Engineer: The target is a glutaredoxin domain-containing protein: MTEITSITDWKKNIMDSNFLLLITKESCEDCREVERYLENHDYRIDEYDIKKINLDNLESKKLIESMEWIKIEVDYVPFWSLIIDSIRVKSIKGNIELVKEIL

The starting binder is an antibody Fv: VH: EVQLVQSGAEVKKPGASVKVSCKASGYVFSTEDIHWVRQAPGQGLEWIGYIDPMNGGTTYARKFQGRVTMTADTSTSTVYMELSSLRSEDTAVYYCARERLILKGVLGYWGQGTLVTVSS VL: DVQVTQSPSSLSASVGDRVTITCRSSQSLLDEVGRNKLSWYLHKPGKAPQLLIVEATWRLSGVPDRFSGSGSGTDFTLTISSLQPEDFATYYCQQGYDDPLTFGQGTKVEIK

The predicted pose of the binder on its target:
């Protein structure tokens, strides 16, 4: 599963692909369950690859700080956003079963 | 929905201890620190400290060092705050509060409060 | 310890009034990336405090747009552009720059 850790990587990924963004933390047990499920499903749901931002990854600190919407909208992990044509089109909180509601 | 539900009101005598519980639901319990804040009658809000539920690590305000103990039980998603050697000035409403994700030192979700009355 | 002081301690206002509350910090609340570590809360008797504004100026989702925060460094302001009946409450600023977290003494907004 691709982890996005820099502003440059973020810009490249949203320009080059449509994907499901997964936001996680290391202390999140439900996030670990989601990642185990994804490992057994080729890190895809429907036609979308899954790309991750880990809020506890120190390499990602500048990326996370640049993303003001995360500070306001993300109050729960695991958190999902569908990225279409460089735009976040829909978001949902929860485990793998709830993400299907935005596809 | 994120919810923090606290135990009921307590009446204590000076010198006793009180243990207040805060049960968390609607999120993954281990992801954010739980803080405790109190408000004495006619006073403002006063920070007591916080606990990291993942590892049990705590930080207490200097005023409460030696009298406060915070613990977490991950199996019940519950945090406890115990305050010992109670005095009449410890009479207050005690709140637990969860930090917002990403925003250190920002208290986004609050319990309903627990009135602790210390009277002789 | 970092102290924050509010002004006024109380005020009386009518529905529709513009209300301004100030908060002053004993030291700068700007962190190393230029973020102001100041939050504003609303508190009604018998209720838990409610978070309104983060990082001095960012209004949370669901908070009415009549609430705005401004300021930087040591001087901050909460403004209610047109006071509504549900806005009669006590307001607190709180610094999150350094432990211990500290709150202003509160500003009680009362109906005139």

How does it sit on the target?

Analyst: It has no reliable placement, so its contacts are unknown. All structures and outcomes here are computed predictions, untested by experiment. H: and L: mark the binder's heavy and light chains, target residues have no prefix, and numbering is sequential along each chain. The reference is the best design so far.

Engineer: Rate the predicted effect of H:I102E in CDR-H3: helps, hurts, or neutral?

Analyst: Hurts. The pose stays uncertain, but a charged carboxylate may be a poor substitute for a hydrophobic side chain here.

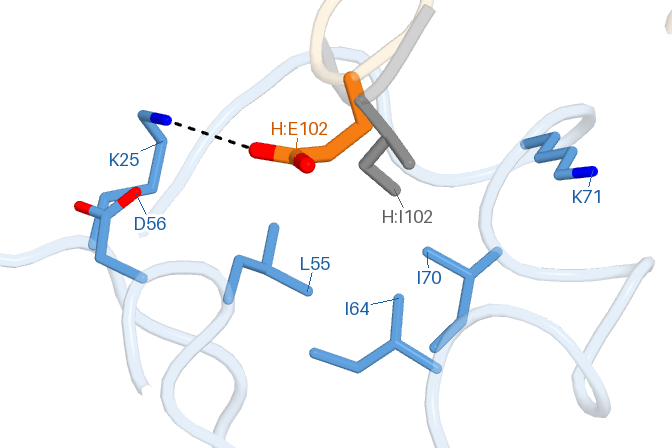
H:I102E with target L55, I70 and K71, showing the old side chain in gray, the new one in orange and target residues in blue. In every panel, a dashed line is a polar contact in that particular model; a bond that most other predictions lack is treated as absent in the text.

Engineer: Is the H:S30Q variant, in CDR-H1, predicted to bind more tightly than the reference?

Analyst: No, predicted binding is essentially unchanged. Glutamine only grazes target S27, probably too lightly to matter, so serine stays.

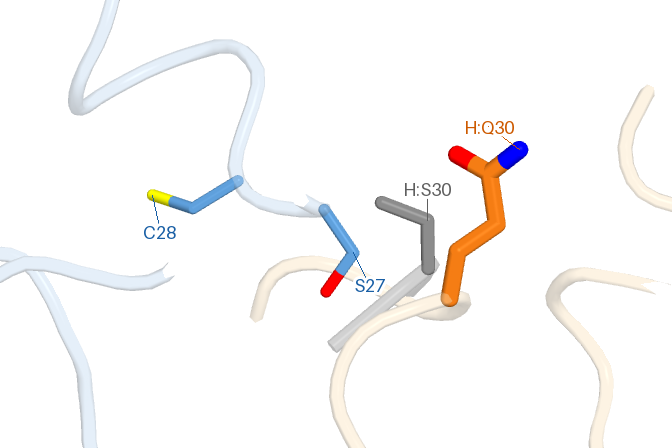
H:S30Q with target S27 and C28.

Engineer: Quick question: does H:R100L in CDR-H3 improve modelled binding?

Analyst: No, it is expected to bind worse. Leucine gives up arginine's charge and hydrogen-bond donors, though without a dependable pose I can't name a lost partner.

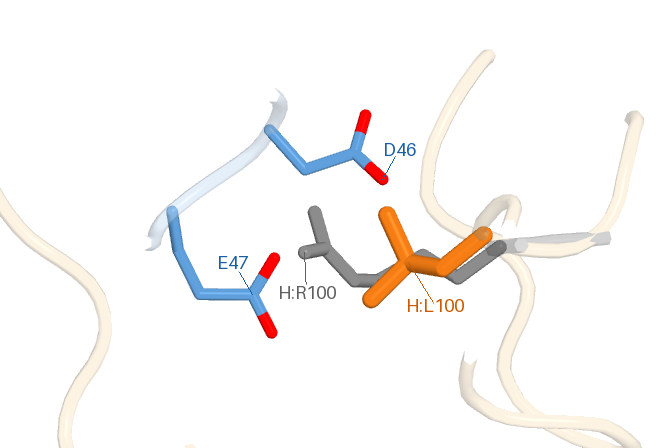
H:R100L with target D46 and E47, the old binder laid onto the new pose.

Engineer: How does H:V28K in CDR-H1 rate?

Analyst: It hurts predicted binding. A compact nonpolar residue becomes long and positive, but the placement remains too uncertain to explain the loss.

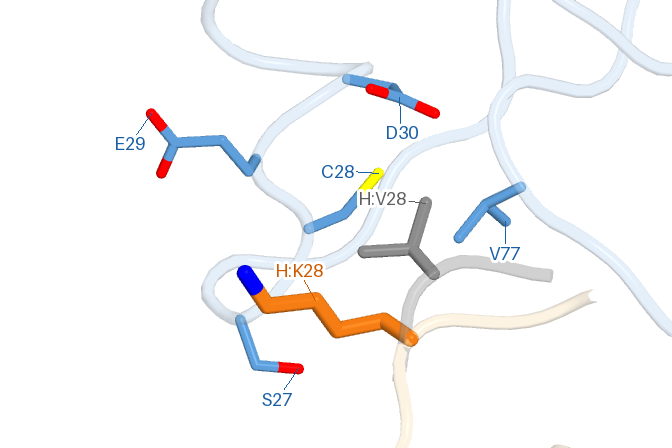
H:V28K with target C28, E29 and D30.

Engineer: Back in CDR-H3, is H:I102K expected to bind more tightly than the reference?

Analyst: No; computed binding is weaker, and the pose is still unresolved. Both charges fare worse than isoleucine, which suggests a preference for a nonpolar side chain.

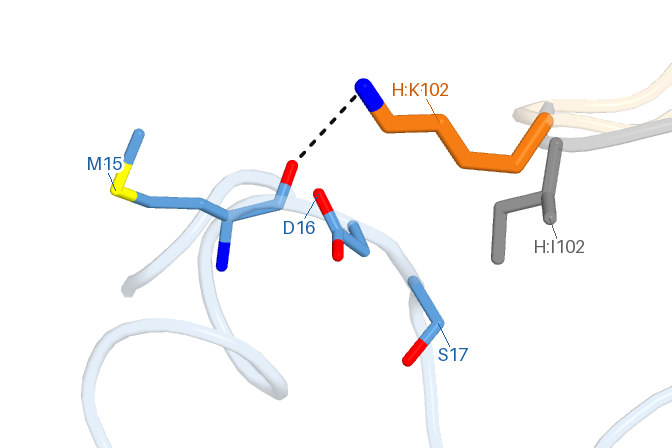
H:I102K with target M15, D16 and S17, the old binder laid onto the new pose.

Engineer: Does H:Y109W, at the end of CDR-H3, make predicted binding better?

Analyst: No, it makes it worse. Tryptophan is bulkier and lacks tyrosine's hydroxyl. Either could matter, but there are no trustworthy contacts to decide between them.

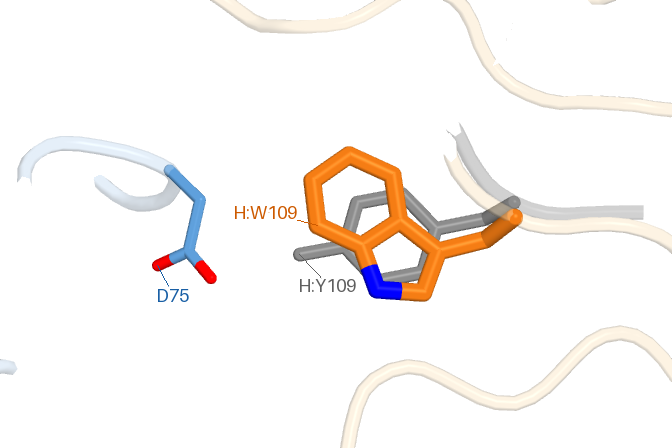
H:Y109W with target D75.

Engineer: Rate H:Y27F in CDR-H1: helps, hurts, or neutral?

Analyst: Neutral in the predictions, with the pose still unsettled. Phenylalanine keeps the ring, so the hydroxyl seems dispensable in this background. Tyrosine stays.

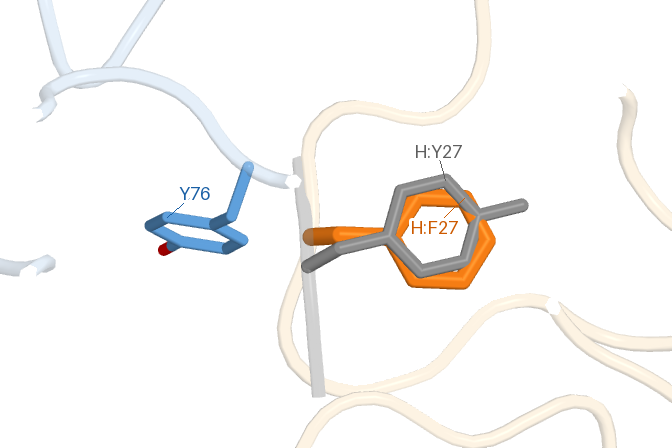
H:Y27F with target Y76.

Engineer: In the same loop, does H:S30I give tighter modelled binding than the reference?

Analyst: No; it comes out weaker, with no clear placement. Since glutamine is tolerated, the trouble may be isoleucine's branching or lack of polarity rather than size alone.

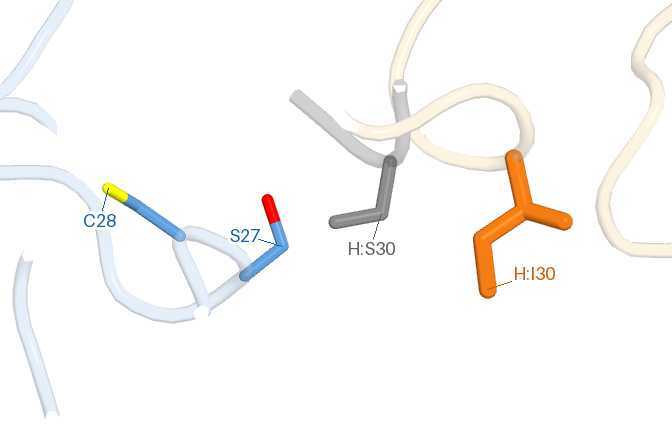
H:S30I with target S27 and C28.

Engineer: Quick question: is H:L101Y in CDR-H3 predicted to bind better?

Analyst: No, it is predicted to bind worse. A broad aromatic ring may fit less well than leucine, although no firm pose confirms that. The starting design remains the reference.

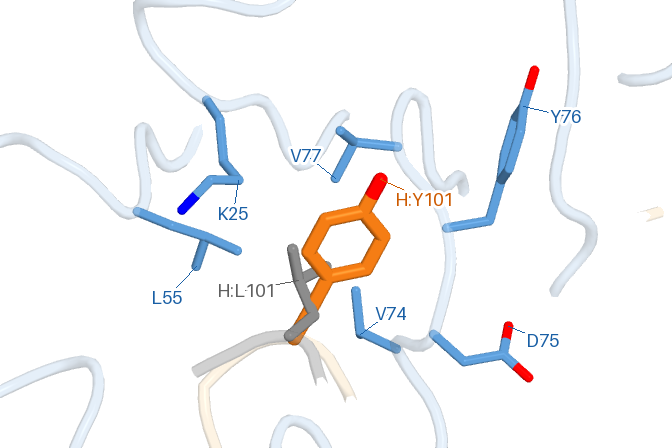
H:L101Y with target L55, V74, D75, Y76 and V77.

Engineer: Rate H:M54D in CDR-H2 together with L:W58Y in CDR-L2, where neither original residue has known contacts.

Analyst: The pair helps predicted binding, and both mutations enter the reference. There is now a defined pose, with H:D54 against target S27 and L:Y58 against target E68. Smaller, more polar side chains may suit these polar partners, but neither mutation can be credited separately.

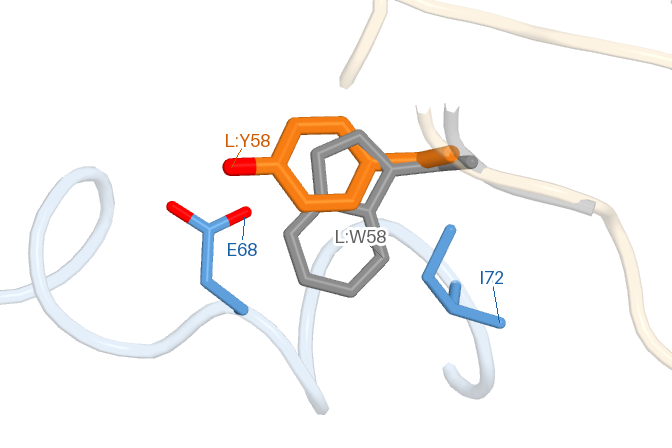
L:W58Y with target E68 and I72.

Engineer: L:V33 in CDR-L1 rests on target E65. Is L:V33Y expected to bind more tightly than the reference?

Analyst: Yes, modelled binding is tighter, and the mutation is kept. Tyrosine retains E65 and also reaches target K61 and K62. Its ring probably covers more of this helix, whose long charged side chains offer nonpolar stems. That apparently outweighs a new approach between two negative charges, L:D31 and target E65.

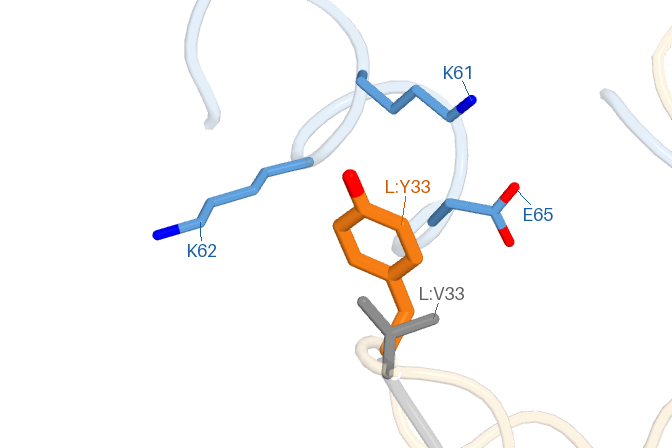
L:V33Y with target K61, K62 and E65.

Engineer: H:V28 touches target C28 and D30, while H:Y109 lies against target D75 and hydrogen-bonds to it. Does combining H:V28K and H:Y109D improve predicted binding?

Analyst: No, it is predicted to bind far worse, and the defined pose is lost. Aspartate could repel D75, and lysine could disrupt valine's packing. H:V28K alone also hurts the starting design, but each mutation's share here is unknown. Neither is kept.

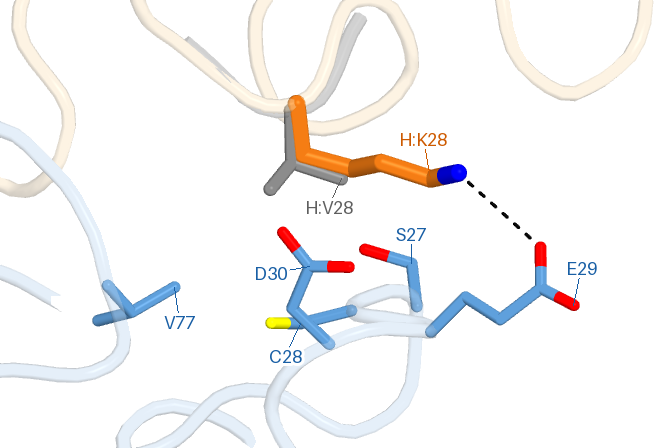
H:V28K with target C28, D30 and V77.

Engineer: H:E32 in CDR-H1 just brushes target K25. Rate H:E32H: helps, hurts, or neutral?

Analyst: It helps in the predictions and joins the reference. Histidine hydrogen-bonds to the backbone of target D75. That aspartate also gains a salt bridge with H:R98, packing from H:R100 and a hydrogen bond from the H:L101 backbone. Meanwhile, H:Y109 loses its hydrogen bond to D75, and L:E55 loses its packing against target K71. Removing a negative charge plausibly lets the heavy-chain loops close around D75.

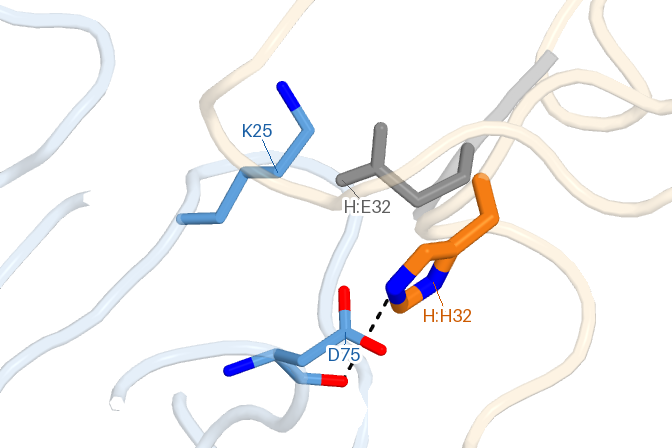
H:E32H with target K25 and D75.

Engineer: H:I102 sits against target L55, I70 and K71. Is the H:I102L variant computed to bind more tightly?

Analyst: No, computed binding is essentially unchanged, so isoleucine stays. Leucine keeps the same partners, consistent with a nonpolar preference here. H:L101 loses contact with target Y76 and V77, while H:K104 no longer sits near the like charge of target K25. Those changes may offset each other.

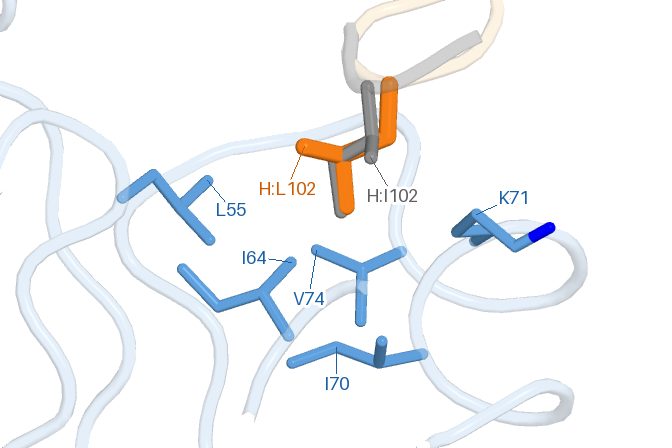
H:I102L with target L55, I70 and K71.

Engineer: H:Y27 leans on target Y76. Does H:Y27L make modelled binding better?

Analyst: No, it is expected to bind far worse, and tyrosine stays. Leucine finds no stable target contact, and new packing between H:T31 and target K25 does not compensate. Given phenylalanine's tolerance in the starting design, the aromatic ring is probably what matters.

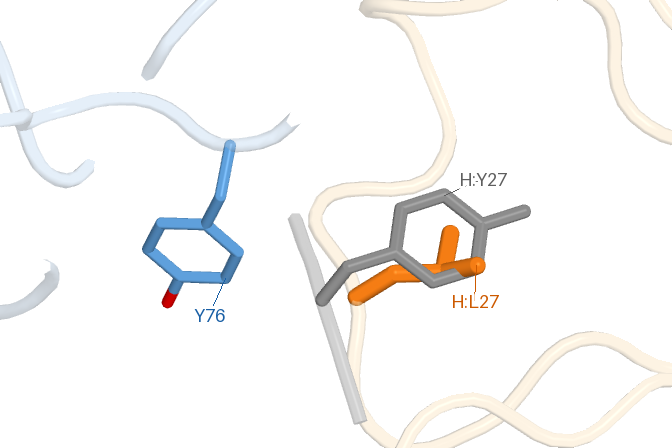
H:Y27L with target Y76.

Engineer: L:R35 in CDR-L1 lies near target K71, another positive charge. How does L:R35K rate?

Analyst: It helps predicted binding and is carried forward. Lysine remains near K71 but forms a salt bridge with target E68. Since the charge is unchanged, the gain likely comes from where its smaller tip can sit.

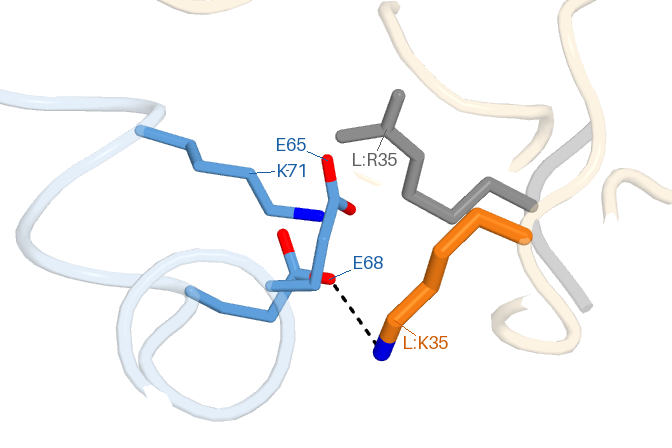
L:R35K with target E65, E68 and K71.

Engineer: Which design is best overall?

Analyst: The one carrying H:E32H, H:M54D, L:V33Y, L:R35K and L:W58Y. It ranks far above the start and has a confidently predicted interface: VH: EVQLVQSGAEVKKPGASVKVSCKASGYVFSTHDIHWVRQAPGQGLEWIGYIDPDNGGTTYARKFQGRVTMTADTSTSTVYMELSSLRSEDTAVYYCARERLILKGVLGYWGQGTLVTVSS VL: DVQVTQSPSSLSASVGDRVTITCRSSQSLLDEYGKNKLSWYLHKPGKAPQLLIVEATYRLSGVPDRFSGSGSGTDFTLTISSLQPEDFATYYCQQGYDDPLTFGQGTKVEIK

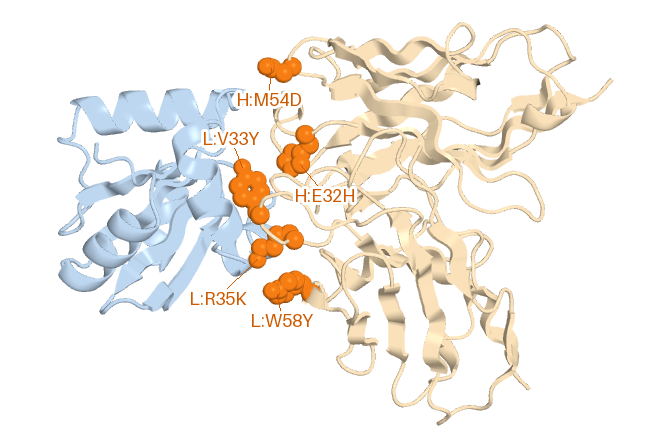
The whole final complex, with the target in pale blue, the binder in pale orange and side chains that differ from the start as orange spheres.

Engineer: What does this target want from a binder?

Analyst: The predictions favor surrounding target D75 with positive charges and hydrogen bonds. H:R98 and H:R100 supply salt bridges, while H:H32 and the H:L101 backbone supply hydrogen bonds. Beside them, aliphatic side chains suit the nonpolar surface: H:L101 meets target L55 and V74 through V77, and isoleucine or leucine at H:102 meets L55, I70 and K71. An aromatic ring is favored at H:27, against target Y76, with compact valine at H:28 and a polar residue at H:30, beside target S27.

On the target's helical surface, the predictions favor tyrosine at L:33 across K61, K62 and E65, and lysine at L:35 reaching E68. H:D54 and L:Y58 are supported only as a pair.

They argue against charge at H:102, leucine at H:27 or H:100, tyrosine at H:101, isoleucine at H:30, lysine at H:28 and tryptophan at H:109. Extra negative charge near target D75 also looks best avoided, though that remains an inference.